# Mutating a nanobody against a DUF1364 domain-containing protein

The target was a DUF1364 domain-containing protein from Burkholderiaceae.

Target sequence: MTARISGLGIPKALTYRNKRIRESARDEECLVRLPGICMHGTAATIWSHYRGSAGGKGGALKSDDLCGAYACTACDAAYDGQQPPPAGMTYADVVAAWHEGHIRSIVRLHAKGVI

Starting nanobody, numbered sequentially along the chain: QVQLVESGGGLVQAGGSLRLSCAASGRTSGIQAMGWFRQAPGKEREFVAAIIWSSGNTYYADSVKGRFTISRDNAKNTVYLQMNSLKPEDTAVYYCAAVVLVRRGGREYLDVYWGQGTQVTVSS

Predicted starting complex, target first:
Amino acid sequence: MTARISGLGIPKALTYRNKRIRESARDEECLVRLPGICMHGTAATIWSHYRGSAGGKGGALKSDDLCGAYACTACDAAYDGQQPPPAGMTYADVVAAWHEGHIRSIVRLHAKGVI
Amino acid sequence: QVQLVESGGGLVQAGGSLRLSCAASGRTSGIQAMGWFRQAPGKEREFVAAIIWSSGNTYYADSVKGRFTISRDNAKNTVYLQMNSLKPEDTAVYYCAAVVLVRRGGREYLDVYWGQGTQVTVSS
């Protein structure tokens, strides 16, 4: 990884914390871990954003990307309403698992120095 | 096993203040972070604030920045939420959460524990 230096100093990624958070998912395991549908491993992990109750609108959250979770694409799809909940779970159970993933993800982001 | 007990909830007028506490007991040596979530009737649970146990670093939802302060007392394994300038939209059940590092089968996991919740009601 090579950084370019401007005449004003060492530029890191000039994008705010939000881009660093989103790009950090590449080597993380899913921390939502929905039973029966979680893909596990690191290959499919993305930064899943808080959806709120407004049906995918950004109702309760601003542009601050801290409110999200490392989730595989299958767990994200279930939280996003694109896939049914796992067998034996309601959507409320999926949301609860997602919030557990959220606070786990804050720990991981901090440990990695992303935040 | 970690048990979390919230206290400090109640009824308060808009513009007022309230301080929530959450005490952790049991196998607390692995705590990595503690935080607060809230859930209003008919709404989904949402993140409020978190504090990293080792560093004291704090993180807040945009809706509470500047009004709420999370803090900790390491000796008592207790996290606090000082809520100032309360608004009716802050009315919710507030839940404490703890993230605990545990080892199982030679791997490390981040387990999450929840309290039973404490009601905060902000009247206009």
């Amino acid at each position: 990884m090579t950084a370019r230096i401007s005449g004003l100093g060492i530029p890191k990624a000039l994008t705010y914390r939000n881009k660093r958070i989103r790009e950090s998912a590449r080597d993380e395991e899913c921390l939502v871990r929905l039973p029966g549908i979680c893909m596990h491993g690191t290959a499919a992990t993305i930064w899943s954003h808080y959806r709120g109750s407004a049906g995918g609108k950004g109702g309760a959250l601003k542009s601050d990307d801290l409110c999200g979770a490392y989730a595989c694409t299958a767990c994200d799809a279930a939280y996003d309403g694109q896939q049914p909940p796992p067998a034996g779970m309601t959507y409320a159970d999926v949301v609860a698992a997602w919030h557990e993933g959220h606070i786990r993800s804050i720990v991981r982001l901090h440990a990695k120095g992303v935040i | 096993q970690v048990q979390l007990v919230e206290s400090g909830g109640g009824l308060v007028q808009a513009g007022g203040s309230l301080r929530l506490s959450c005490a952790a007991s049991g196998r607390t040596s692995g705590i990595q972070a503690m935080g607060w979530f809230r859930q209003a009737p008919g709404k989904e649970r949402e993140f409020v604030a978190a504090i990293i146990w080792s560093s004291g670093n704090t993180y807040y939802a945009d809706s509470v920045k500047g009004r709420f302060t999370i803090s900790r007392d390491n000796a008592k394994n207790t996290v606090y939420l000082q809520m100032n300038s309360l608004k009716p939209e802050d009315t919710a059940v507030y839940y404490c959460a703890a993230v605990v590092l545990v080892r199982r089968g030679g791997r490390e996991y981040l387990d999450v524990y929840w309290g039973q919740g404490t009601q905060v009601t902000v009247s206009s």

Every structure and outcome described here was computed, and no binding was measured.

## CDR1 and CDR3 near target V107

The first trial made the mutation G30S in the nanobody's CDR1, where the glycine had no lasting contact with the target. The variant came out ahead of the starting design in the prediction and became the running best. S30 made no lasting contact either, so the interface does not explain the gain. Serine allows fewer backbone conformations than glycine and may have steadied the loop, but that is only an inference.

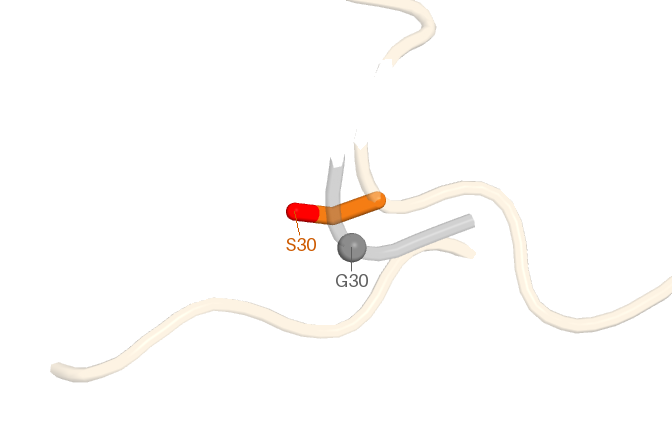
The G30S site, with no target residue near enough to draw; in the close-ups the old side chain is gray, the new one orange and target residues blue. Only one of the repeated predictions is pictured each time, with dashes for its possible hydrogen bonds; the text goes by what most predictions agree on, which may be fewer bonds.

Next came L110I in CDR3. The leucine lay against target R104, V107 and R108, and a backbone hydrogen bond linked it to R104. In the prediction the isomer came out behind the running best. I110 retained the hydrogen bond and the packing with R104 but no longer reached V107 or R108, and binder N57 lost its hold on target H110. Isoleucine branches next to the backbone, whereas leucine branches one carbon further out, which probably let leucine cover more of the target's helical surface.

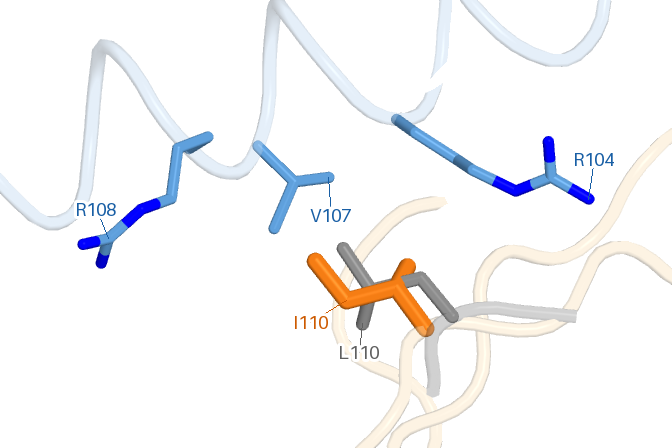
L110I with target R104, V107 and R108.

A33L enlarged a CDR1 alanine that only grazed target V107. The prediction put this variant about level with the running best, and the alanine stayed. L33 did settle against target I106 and V107, nonpolar partners well suited to a leucine. There was evidently room for a larger side chain, though the added contact brought no clear benefit.

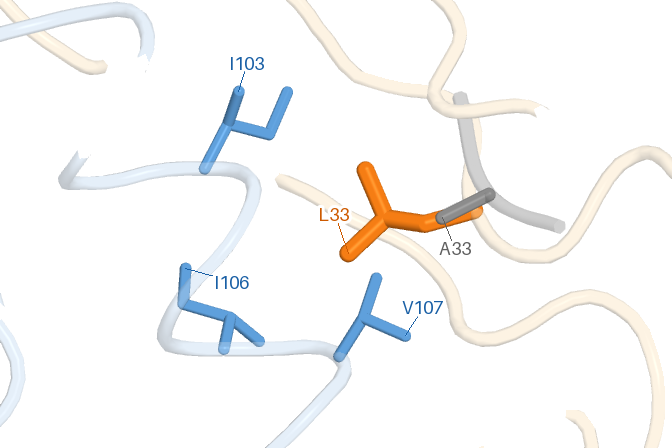
A33L with target I103, I106 and V107.

The neighboring binder residue, Q32, rested on target V107, and Q32G removed its side chain altogether. This design also came out roughly even, and the mutation was not carried forward. G32 only brushed V107, and the hydrogen bond from binder N57 to target H110 disappeared. Together with A33L, the result suggested that the prediction was fairly indifferent to how much of V107 was covered by CDR1.

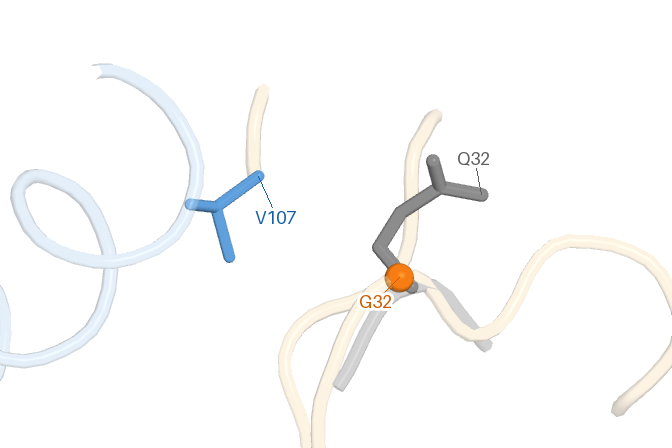
Q32G with target V107.

## CDR2 and CDR3 along the helical face

In CDR2, N57S shortened an asparagine that both lay against target H110 and formed a hydrogen bond with it. The mutation came out ahead in the prediction, so the running best now carried G30S+N57S. The serine itself made only marginal contact with H110. However, binder Y59 gained a hydrogen bond to that histidine, and binder A50 came into contact with target I106. The smaller side chain probably allowed its neighbors to sit closer to the target, so that giving up a direct interaction improved the fit around it.

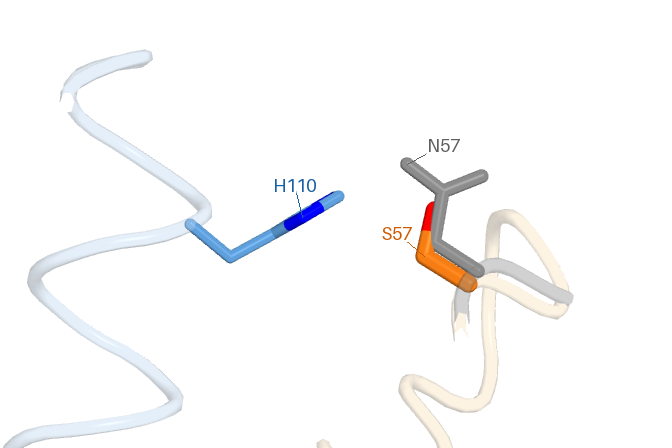
N57S with target H110.

V99F placed an aromatic ring near the start of CDR3, where the valine sat against target I103 and V107. The variant came out far behind in the prediction and was dropped. The nanobody shifted on the target, with F99 meeting E100, I103 and R104 and leaving V107. Binder F47 and A50 both lost target I106, and the backbone hydrogen bond to target H99 passed from binder R45 to F47. Binder E44 also picked up target A92. The ring was most likely too large for the valine's space and displaced the surrounding interface, even though it was just as nonpolar as its partners.

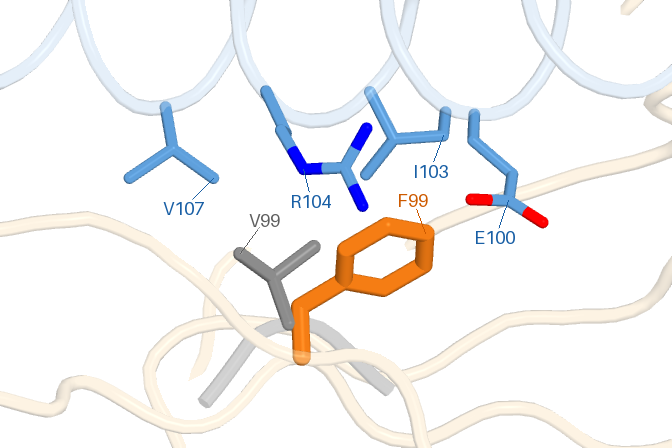
V99F with target E100, I103, R104 and V107.

Further along CDR3, Y109P replaced a tyrosine that had only a glancing contact with target R33. The two designs came out about level in the prediction, and the tyrosine was retained. P109 skimmed R33 in much the same way. Since neither losing the aromatic ring nor constraining the backbone mattered much, this position appeared to contribute little, despite lying directly beside binder L110.

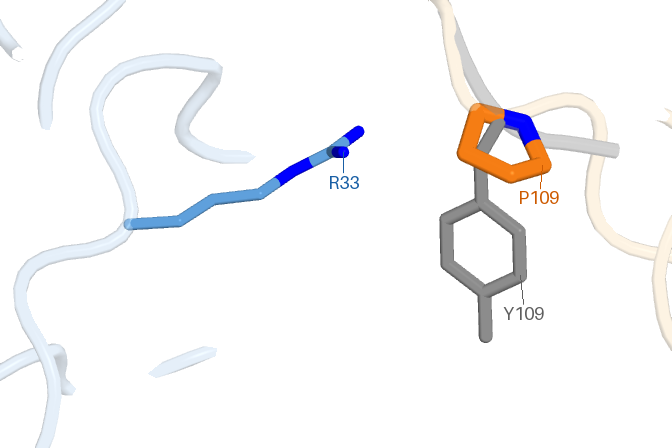
Y109P with target R33.

G105S altered a CDR3 glycine that had no persistent partner on the target. Again the prediction was essentially unchanged, and the running best stood. S105 likewise found no steady partner. The same substitution had helped at binder position 30, so exchanging a loop glycine for serine was not a general route to improvement.

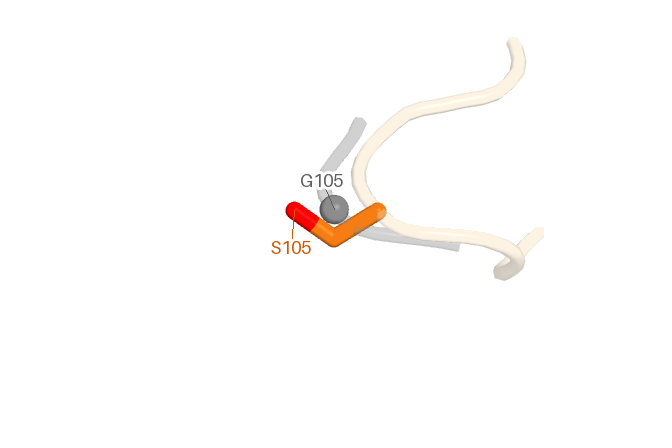
The G105S site, with no target residue near enough to draw.

L110V returned to the binder leucine that spanned target R104, V107 and R108 and was hydrogen-bonded through the backbone to R104. Valine came out far behind the running best in the prediction. Like isoleucine, it preserved the interactions with R104 and gave up V107 and R108, and this time binder A50 also lost target I106. Both replacements branch next to the backbone, and valine is a carbon smaller as well. The shared pattern suggested that the backbone hydrogen bond was not sufficient and that the reach of leucine mattered.

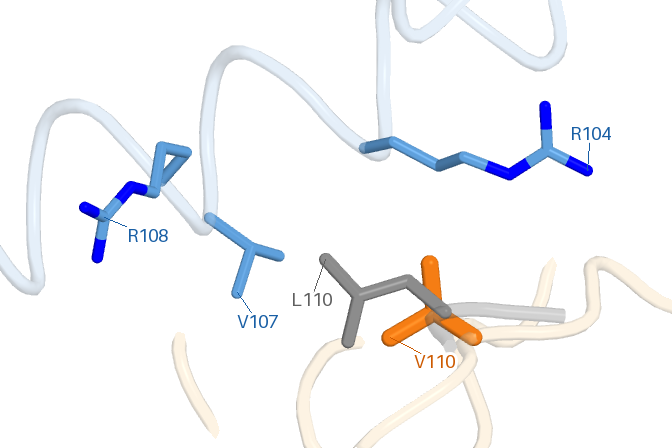
L110V with target R104, V107 and R108.

## CDR2 around target H110

Y59E put a negative charge in place of a CDR2 tyrosine that contacted target L66, I106, H110 and I115 and formed a hydrogen bond with H110. In the prediction this design came out far behind. E59 formed a salt bridge with target R17 and still touched L66 and I115, but it lost I106 and H110, while binder A50 also separated from I106. The tyrosine had offered a broad ring to a largely nonpolar patch and a hydroxyl suited to the histidine. A new charge pair apparently could not compensate for losing that combination.

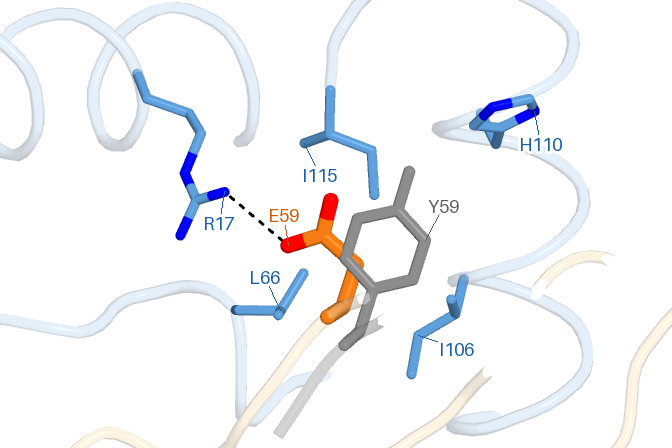
Y59E with target R17, L66, I106, H110 and I115.

S57L introduced a larger, nonpolar side chain where the binder's serine lightly touched target H110. It came out behind in the prediction, and the serine was kept. L57 engaged H110 no more closely than serine had. Binder I52 gained contact with target I106 and binder S55 with H110, and binder D62 moved away from the like-charged target D64. Yet the gains that had accompanied N57S, the Y59 hydrogen bond to H110 and the A50 contact with I106, were both undone. Serine had now outperformed a larger polar residue and a larger nonpolar one, which pointed to small size as the useful property here.

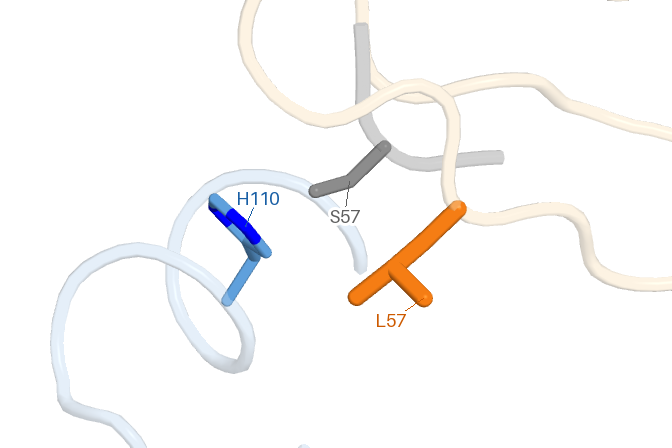
S57L with target H110.

## The base of CDR3 and the neighboring CDR2

Near the end of CDR3, V112H replaced a valine nestled among target E100, I103 and R104. The histidine variant came out far behind the running best in the prediction. The complex could not be modelled with confidence, so no new contacts could be assigned. Valine plausibly fitted against I103 and the nonpolar stems of the charged side chains on either side, a space in which a larger, polar ring would be hard to accommodate.

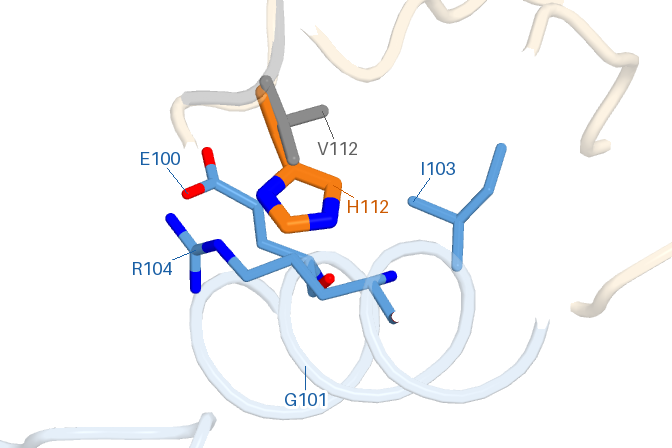
V112H laid onto the pose of the running best, with target E100, G101, I103 and R104.

At the opposite end of CDR3, A97Y enlarged an alanine that just reached target I103. The prediction had this variant come out behind, and it was set aside. Y97 made fuller contact with I103, and binder W114 began to touch that residue too. These added contacts do not account for the decline. The tyrosine may have crowded the base of the loop, and, as with A33L, more contact did not mean a better design.

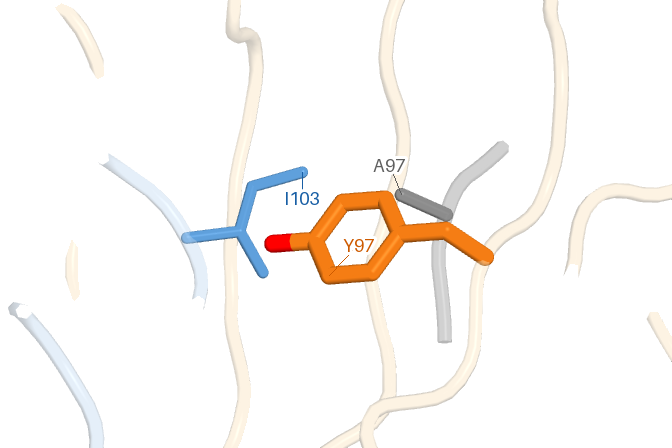
A97Y with target I103.

V112P tested a cyclic side chain in place of the binder valine that adjoined target E100, I103 and R104. This mutation came out far behind in the prediction, and the nanobody's placement was too uncertain to interpret. Proline is nonpolar and similar to valine in size, so bulk and polarity could not be the whole explanation at this position. Its ring restricts the backbone and removes the amide hydrogen, which may have disturbed the way CDR3 rejoins the framework.

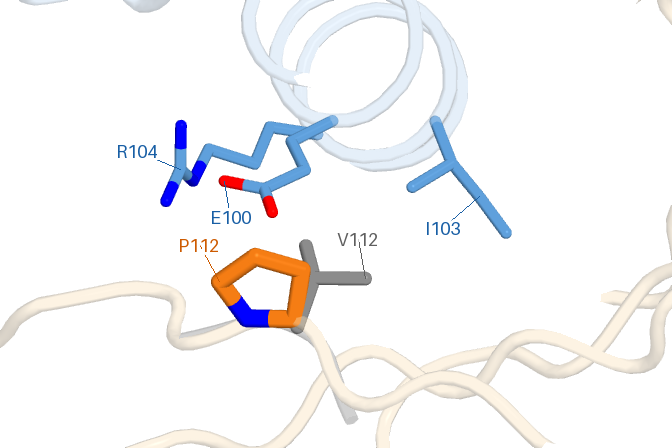
V112P with target E100, I103 and R104.

In CDR2, I52L moved the branch point of an isoleucine that leaned on target H110. The variant came out far behind the running best in the prediction. L52 kept H110 and added target V107, and binder D62 no longer lay close to target D64, but binder A50 lost target I106. The contacts explain a decline of this size only partly; the altered shape may have changed how CDR2 sat on the target. The preference was the reverse of that at binder position 110, so leucine and isoleucine were interchangeable at neither site.

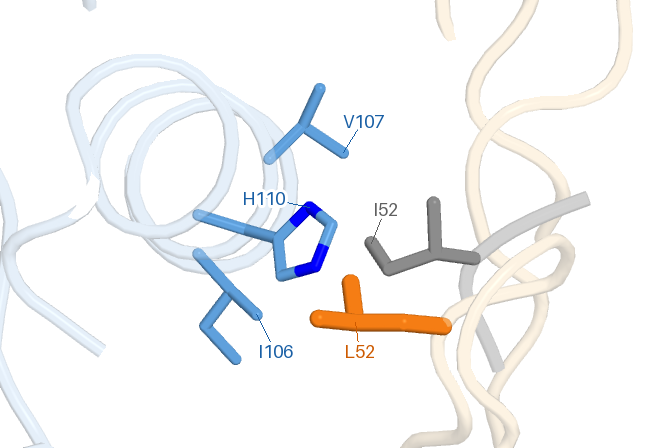
I52L with target I106, V107 and H110.

V112Q offered a flexible, polar side chain in place of the binder valine enclosed by target E100, I103 and R104. Glutamine came out far behind in the prediction, and once more no reliable binding mode emerged. Although an amide could in principle hydrogen-bond to the nearby glutamate or arginine, there was no sign of such a benefit. The results for histidine, proline and glutamine together suggested a need for a compact nonpolar side chain on a backbone free of proline's constraints.

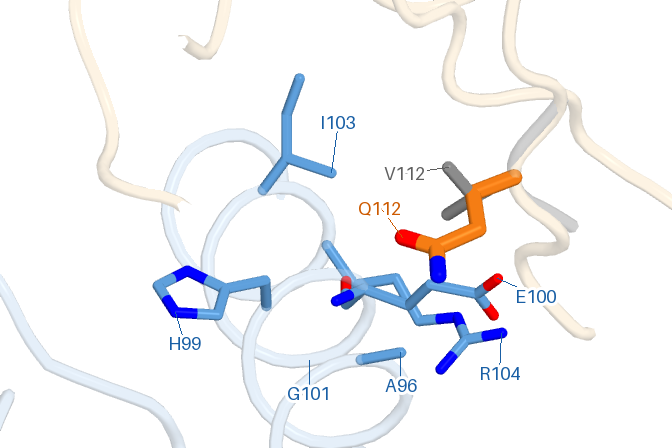
V112Q laid onto the pose of the running best, with target A96, H99, E100, G101, I103 and R104.

## The resulting complex and the target's preferences

The best design overall was G30S+N57S. It came out ahead of the starting nanobody in the prediction, with an interface modelled at moderate confidence.

Final sequence: QVQLVESGGGLVQAGGSLRLSCAASGRTSSIQAMGWFRQAPGKEREFVAAIIWSSGSTYYADSVKGRFTISRDNAKNTVYLQMNSLKPEDTAVYYCAAVVLVRRGGREYLDVYWGQGTQVTVSS

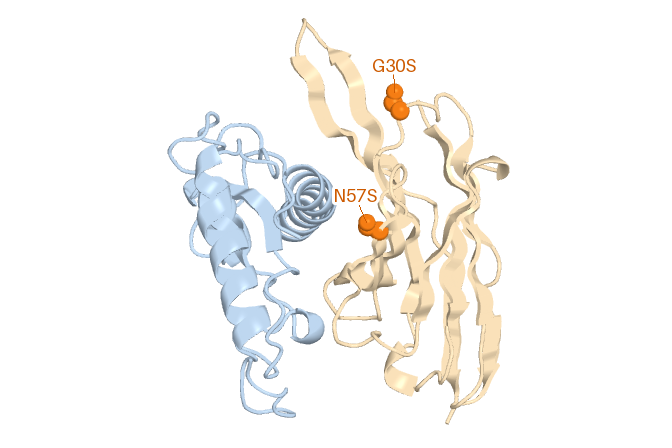
The whole final complex, with the target in pale blue, the binder in pale orange and the side chains that differ from the start as orange spheres.

The predictions favored a close fit to the target's helical stretch from H99 to H110. In CDR3, this meant compact valines at binder position 99, facing target I103 and V107, and at position 112, facing E100, I103 and R104. It also meant a leucine at binder position 110 that reached from target R104 to V107 and R108. In CDR2, they favored I52 against target H110, the ring and hydroxyl of Y59 across target L66, I106, H110 and I115, and a small residue at position 57. Serine was preferred at binder position 30 for reasons the contacts did not reveal, while positions 32, 33, 105 and 109 tolerated the mutations tried.

The framework supported this arrangement in the model, although its contacts were not tested by mutation. Binder F37 and F47 covered target H99, H102, I103 and I106, while binder E44, R45 and W114 supplied hydrogen bonds and binder K65 formed a salt bridge with target D64.

The predictions disfavored aromatic bulk at binder positions 97 and 99, branching next to the backbone at 110, larger polar residues or proline at 112, leucine at 52 or 57, and glutamate at 59. Several of these mutations separated binder A50 from target I106, making that contact a plausible sign of a well-seated nanobody. Preserving this fit counted for more in the predictions than adding a contact or a salt bridge.